Q: The target is the effector binding domain of a bacterial transcription activator from Microbacteriaceae.

Target sequence: MRQISYRRVEPVTVYAARIDAPGPGPDNVGPAIATVMPAFNEALIDAGRPLLEPGIFWYEPHDDSPELTVHVSFRAEDPPVPGDGYEVVTLPAVDTMAVLVHAGDMTGIGDSWGRLMEGVAADGYRIVGPCREVYLEAGDPEPGPDWVTELQAPVERG

Starting nanobody, numbered sequentially along the chain: QVQLVESGGGLVRPGGSLRLSCAASGSTFPIYIMGWYRQAPGKQRELVARILRNGRTIYADSVKGRFTISRDNAKNAVYLQMNSLKPEDTAVYYCNAAPRWLPFREYWGQGTQVTVSS

Structure prediction before any mutation:
């Protein structure tokens, strides 16, 4: 049973930080997140910014290296407040976002991404932009069995 | 489902050569990164070489000048020419591949043994 849905995603303004990971995969991306998140959380707290849900991570592969930029973020207040140690970024609208829900902790998230890619290809789509992880249900900062994460991939026909 | 199949391992004397091959099957989209890792007994798996779809290569320092990675994009295949082999090159060599856009998805082969011994 396939669990992929397609919808338009509206723009969202976030407070964000970034770090380069040496490549894809949990052994590269996990440590990059673990490095950037504590400083980012501290910067938001020091600036007096609330940590507003959802958290949104997005990933930008490089053209000339196996590296990717890992972006971590929380939704920004309206209006956003600039500060040190984080950026104000507006994620663009996406006309067709392929969406698959990953339930639980981060175990097996690579398999969930694999199922998303296979499913969009089977539906006649191709991924055309940076993928996002949107943390819909995240109680404590540590992932747990009650977490719900949307895997989002911008797609086009062809 | 993407599957990676390695071949070309074996036993060789120091100073010898081997050529590893790996083909990806079952992919309906381009594979952006292909490469080789190795794991010697009692050690962590380490990068040997990577090659991007555009031909850009990255090598571990320990193999530069001795190993050459190449790929055939039409066949979804990657090759590792290993020259001037040393006993410290003894390891299981794993083929690895990843698509462009996905942060956590990568594919691994089951590995092929390379043994360099006199």
């Amino acid at each position: 049973m396939r669990q992929i849905s397609y919808r338009r995603v509206e723009p969202v303004t976030v407070y964000a930080a970034r770090i380069d990971a040496p490549g894809p995969g949990p052994d590269n991306v996990g440590p990059a997140i673990a490095t950037v998140m504590p400083a980012f959380n501290e910067a938001l707290i020091d600036a007096g910014r609330p940590l507003l849900e959802p958290g949104i991570f997005w990933y930008e592969p490089h053209d000339d290296s196996p590296e990717l930029t890992v972006h971590v973020s929380f939704r920004a207040e309206d209006p956003p407040v600039p500060g040190d140690g984080y950026e104000v970024v507006t994620l663009p609208a996406v006309d067709t976002m392929a969406v698959l829900v990953h339930a639980g902790d981060m175990t097996g998230i690579g398999d969930s991404w694999g199922r998303l890619m296979e499913g969009v290809a089977a539906d006649g789509y191709r991924i055309v932009g940076p993928c996002r992880e949107v943390y819909l249900e995240a109680g404590d900062p540590e992932p747990g069995p009650d977490w719900v994460t949307e895997l989002q991939a911008p797609v086009e026909r062809g | 489902q993407v599957q990676l199949v390695e071949s070309g391992g074996g036993l060789v004397r120091p100073g010898g050569s081997l050529r590893l091959s790996c083909a990806a099957s079952g992919s309906t989209f381009p594979i952006y990164i292909m490469g080789w890792y190795r794991q010697a007994p009692g050690k962590q798996r380490e990068l040997v070489a990577r090659i991007l779809r555009n031909g850009r290569t990255i090598y571990a320092d320990s193999v530069k000048g001795r190993f050459t990675i190449s790929r055939d994009n039409a066949k979804n295949a990657v090759y590792l020419q290993m020259n001037s082999l040393k006993p410290e090159d003894t390891a299981v060599y794993y083929c690895n591949a990843a698509p462009r856009w996905l942060p956590f998805r990568e594919y691994w082969g089951q590995g092929t043994q390379v043994t360099v011994s006199s």

All structures and binding effects here are computed by a model, not measured. What does L52T/R56G do to the nanobody?

A: It outperforms the start in silico and becomes the current lead. In CDR2, L52 only packed against the target's D64, S65 and P66, whereas T52 hydrogen-bonds to the target's D63 backbone. G56 gives up arginine's backbone bond to D64. Smaller side chains may let this loop settle closer, though neither substitution is tested alone.

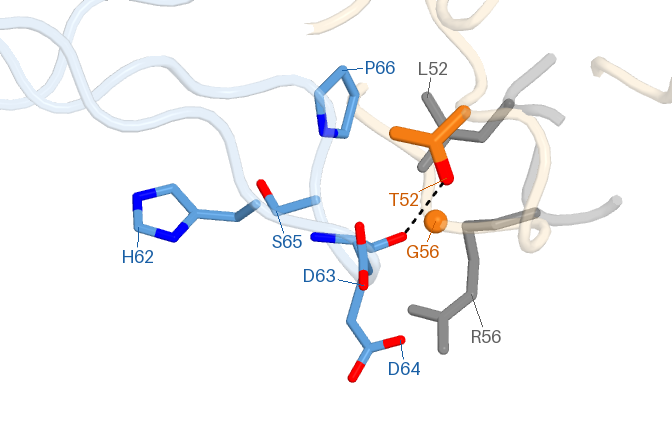
L52T/R56G beside target residues D63 to P66, with old side chains gray, new ones orange and the target blue. Only one of the repeated predictions is pictured each time, with dashes for its possible hydrogen bonds; the description keeps to bonds found in a majority of the models.

Q: What about I33V/R105L?

A: The pair is less likely to bind than the current lead, by the model. I33 in CDR1 rested on the target's P24, and R105 in CDR3 formed a salt bridge with its D111. Leucine cannot pair with an acid, but without a reliable pose that explanation is tentative.

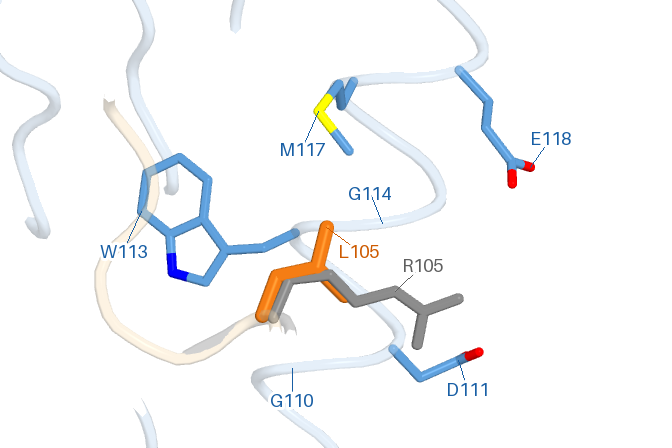
R105L near target residues D111 and G114.

Q: How does I58D/L102A/F104L fare?

A: It is predicted to bind far more tightly and becomes the current lead. D58 in CDR2 still touches the target's P66, and A102 in CDR3 keeps leucine's contacts with the target's W113 and M117. L104 trades phenylalanine's contacts with I109, W113 and E133 for Y59. Less bulk may seat CDR3 better, but the contacts don't explain so large a gain.

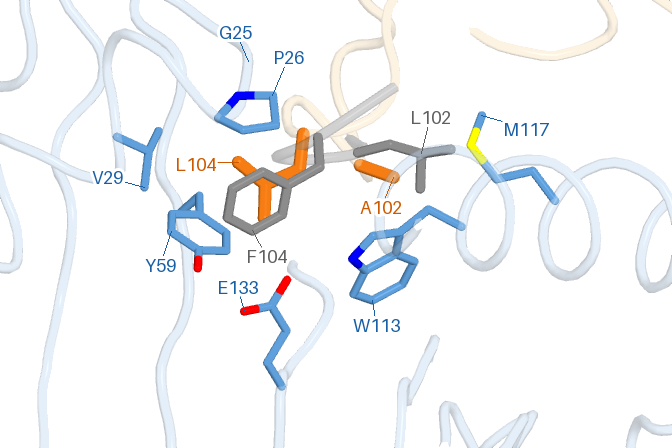
F104L and L102A among target residues V29, Y59, W113 and M117.

Q: And I33V/P103A?

A: This underperforms the current lead in silico. V33 loses the target's P24. In CDR3, A103 preserves the backbone bond to the target's G25 but no longer reaches L68. Proline's ring may both fill space and stiffen the loop, although either substitution could be responsible.

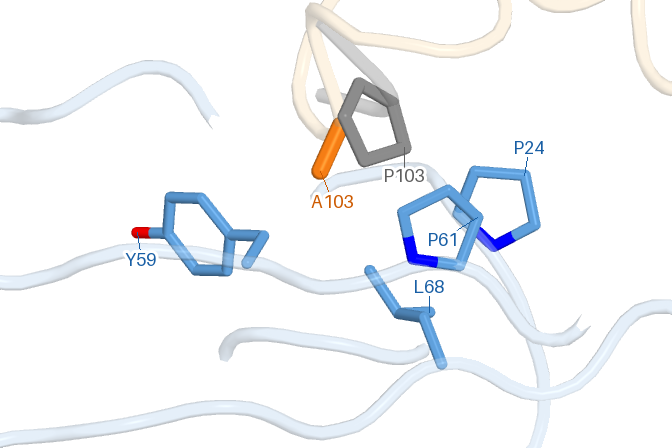
P103A near target residues Y59 and L68.

Q: What happens with Y32N/I33V?

A: Predicted binding tightens, making this the current lead. Y32 lay against the target's P24 and P61 and bonded to its P66 backbone, while N32 only grazes P61 and H62. V33 retains both of isoleucine's partners, P24 and P66. Removing the ring may make room for CDR3, since the binder's R100 now reaches P61 and its P103 reaches P24.

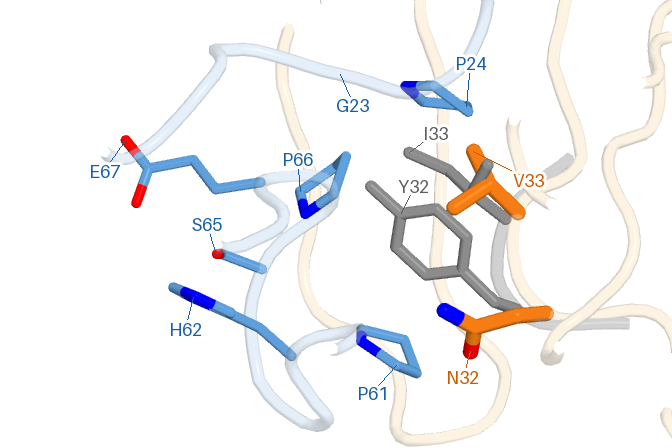
Y32N/I33V beside target residues P24, P61, H62 and P66.

Q: What comes of G56R/R105L?

A: By the model, it is far less likely to bind than the current lead. L105 meets the target's W113 but loses the D111 salt bridge. The restored R56 touches the target's D64, while the binder's T52 and N54 lose their hold on D63. Both acidic sites seem to suffer.

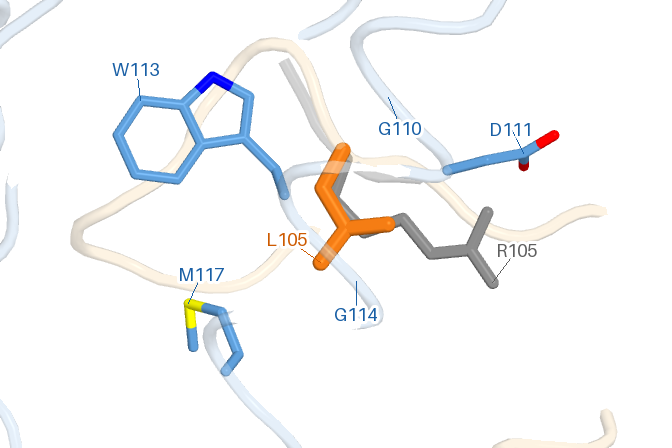
R105L by target residues D111, W113 and G114.

Q: Next is T28W/A102W/L104H.

A: It underperforms the current lead by a wide margin in silico. W28 in CDR1 adds packing on the target's E118 and A121, and W102 extends to its C131. H104 hydrogen-bonds to the target's Y59 and E133 but leaves W113. The added contacts don't account for the drop, which might reflect crowding or the cost of burying a polar ring.

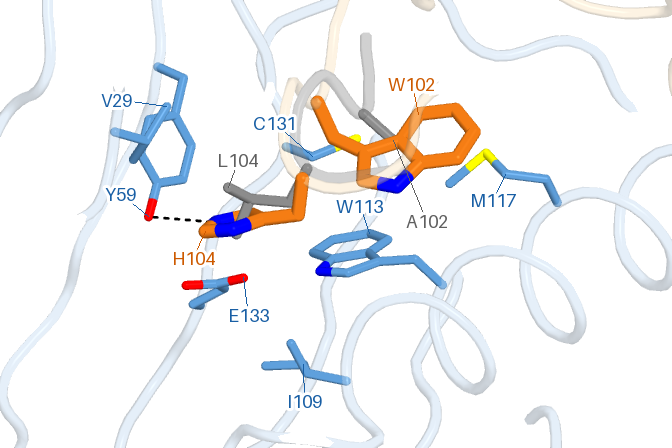
L104H and A102W among target residues Y59, W113, C131 and E133.

Q: Where does R50Y/L104V land?

A: Binding is predicted to be much weaker than the current lead's. Y50 in CDR2 replaces arginine's bond to the target's P22 backbone with one to N28 and adds packing on P24. V104 no longer reaches the target's V29. Valine may be too short here, though the loss could equally come from position 50.

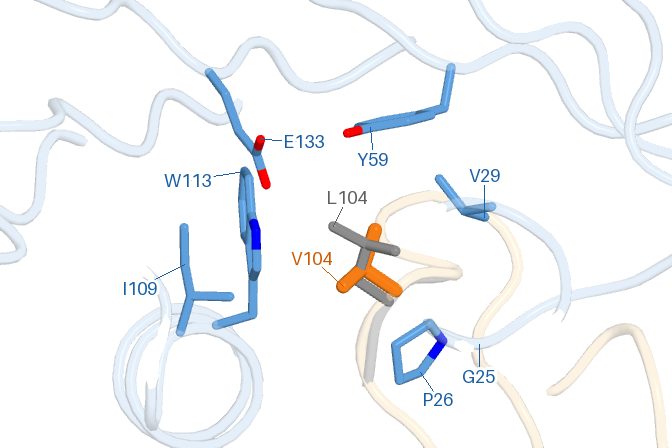
L104V near target residues V29, Y59 and W113.

Q: What about F29I/Y107L?

A: The model makes it less likely to bind than the current lead. I29 in CDR1 touches the target's M117, as phenylalanine did. Y107 in CDR3 only brushed that helix, and L107 makes no lasting contact. Aromatic rings may cover this edge better, but the contacts offer little explanation.

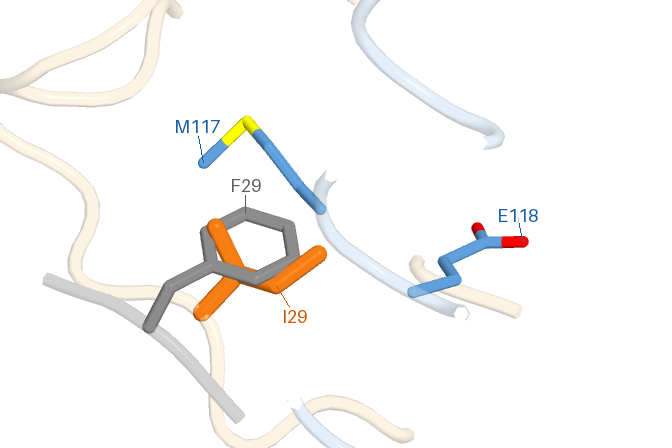
F29I beside target residues M117 and E118.

Q: How does N54K/R105K compare?

A: It performs about the same in silico, so the current lead stays. K54 in CDR2 adds a salt bridge to the target's D63, which asparagine already touched, without evident benefit. K105 reproduces arginine's packing and its bridge to the target's D111, suggesting that either long, positive side chain serves.

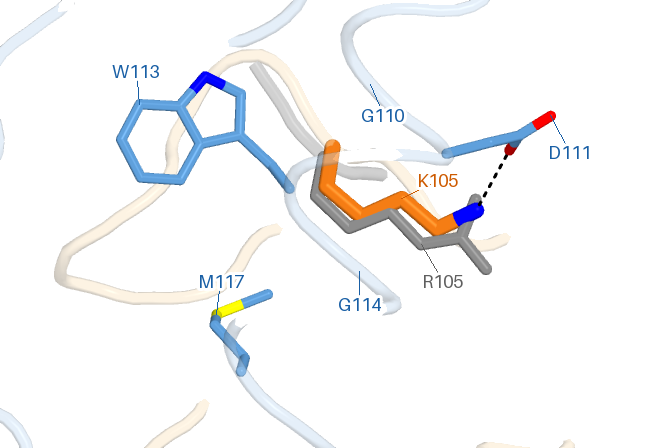
R105K near target residues G110, D111, G114 and M117.

Q: And G56A/R100P?

A: This is predicted to bind more weakly than the current lead. P100 loses arginine's salt bridge to the target's D63 and scarcely meets P61. A56 packs against the target's D64 and S65, but the binder's T52 and N54 let go of D63. That also happened with R56, hinting that glycine lets CDR2 sit properly.

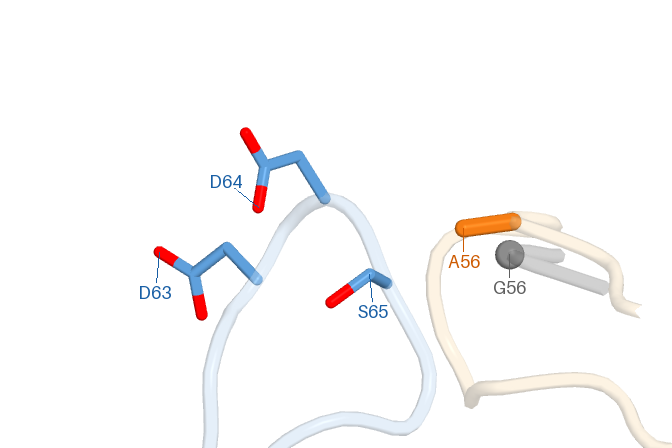
G56A beside target residues D63, D64 and S65.

Q: What does A98W/R105T do?

A: In silico, it greatly underperforms the current lead. T105 bonds to the target's G110 backbone but forfeits the D111 salt bridge. W98 in CDR3 spreads from the target's P24 onto G25, while the binder's V33 and D58 come off P66. Lost charge pairing and a bulky wedge are both plausible causes.

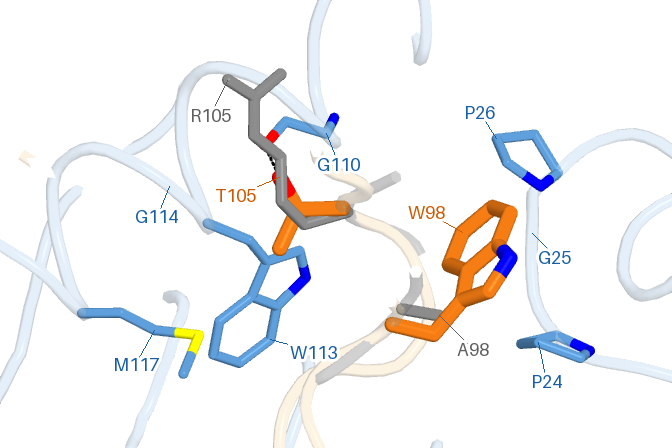
R105T and A98W with target residues P24, G25, G110 and G114.

Q: How about R100V/L104W/R105L?

A: It is less likely to bind than the current lead, by the model. W104 reaches further into the target, adding M106 and I109 among others and hydrogen-bonding to Y59 and E133. However, V100 and L105 abandon the salt bridges to the target's D63 and D111. Those losses could mask any benefit from tryptophan.

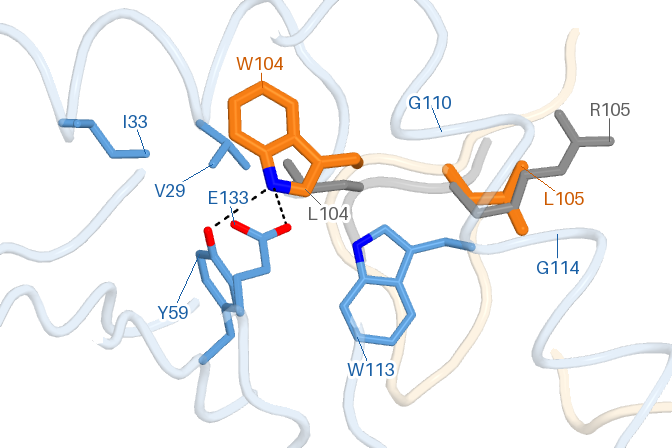
L104W and R105L near target residues V29, Y59, W113 and E133.

Q: What is the outcome of T52E/E106M/Y107R?

A: Predicted binding is far weaker than the current lead's. T52 bonded to the target's D63 backbone, E106 in CDR3 rested on its G25, and Y107 was peripheral. Glutamate beside the target's acidic D63 and D64 could be repelled, but the model finds no dependable pose to confirm it.

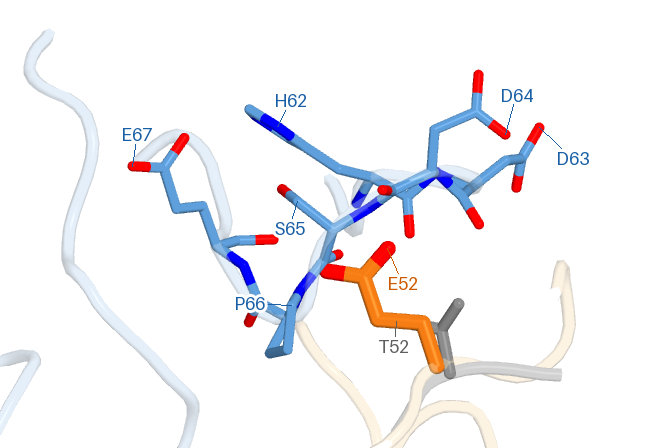
T52E laid onto the earlier design's pose, beside target residues D63 to P66.

Q: And T52S/L104I?

A: It outperforms the current lead in silico and takes its place. S52 keeps threonine's bond to the target's D63 backbone and adds one to the S65 backbone. The binder's N54 gains bonds to D63 and D64, and its N32 to H62. I104 retains leucine's target partners, V29, Y59 and W113. The richer polar network may explain the gain, though neither substitution is isolated.

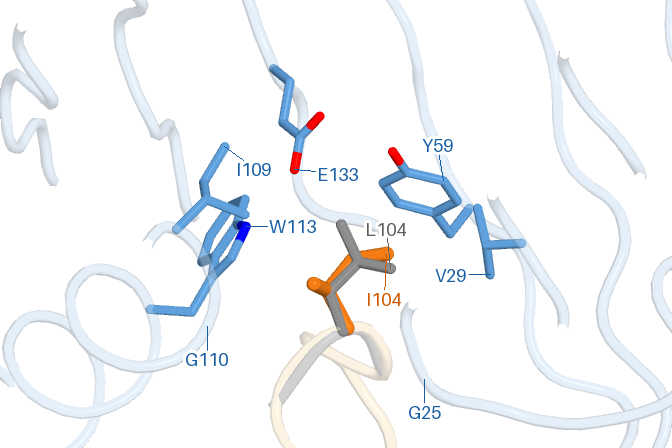
L104I among target residues V29, Y59 and W113.

Q: What happens with P99G/I104T?

A: The variant is predicted to bind more weakly than the current lead. G99 loses proline's contact with the target's M117 and probably loosens CDR3. T104, smaller and more polar than isoleucine, loses the target's W113. Both remove nonpolar packing against the same helix.

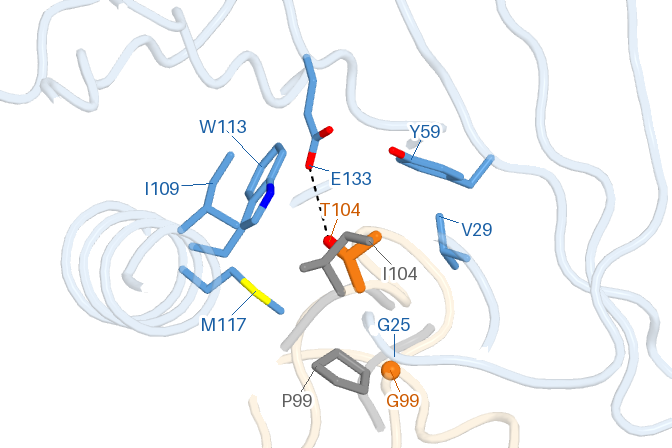
I104T and P99G near target residues V29, Y59, W113 and M117.

Q: Which design is best overall?

A: The lead from the T52S/L104I trial, which carries Y32N/I33V/L52S/R56G/I58D/L102A/F104I. It is predicted to bind far more tightly than the start, with a confidently modelled interface.

Final sequence: QVQLVESGGGLVRPGGSLRLSCAASGSTFPINVMGWYRQAPGKQRELVARISRNGGTDYADSVKGRFTISRDNAKNAVYLQMNSLKPEDTAVYYCNAAPRWAPIREYWGQGTQVTVSS

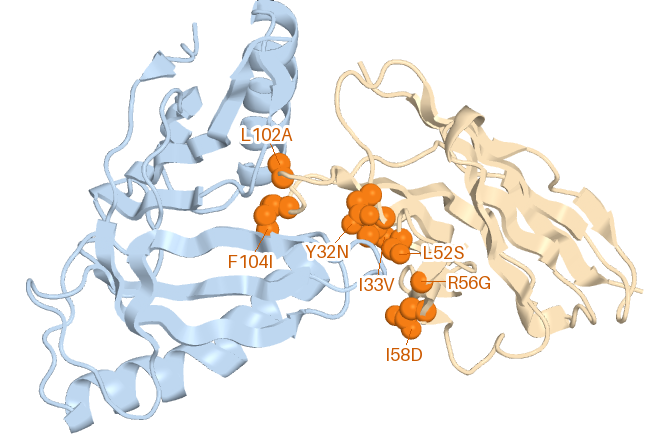
The final complex, with the target pale blue, the binder pale orange and side chains that differ from the start as orange spheres.

Q: What does this target want from a binder?

A: The predictions favor a CDR3 with compact nonpolar residues between two positive charges. The binder's P99 and A102 cover the target's M117, P103 bonds to its G25 backbone, and leucine or isoleucine at 104 fits against V29, Y59 and W113. The binder's R100 pairs with D63, and arginine or lysine at 105 with D111. W101, never varied, lies along the target's I127 to P130.

Against the target's loop from H62 to P66, they favor small polar residues at binder positions 32, 52 and 54, with glycine at 56. The binder's R50 holds the target's P22 backbone, and its F29 rests on M117.

They disfavor neutral residues at 100 or 105, glutamate at 52, tryptophan at 98 or 102, short or polar side chains at 104, and replacing either CDR3 proline. Every trial combines substitutions, so these preferences remain inferences.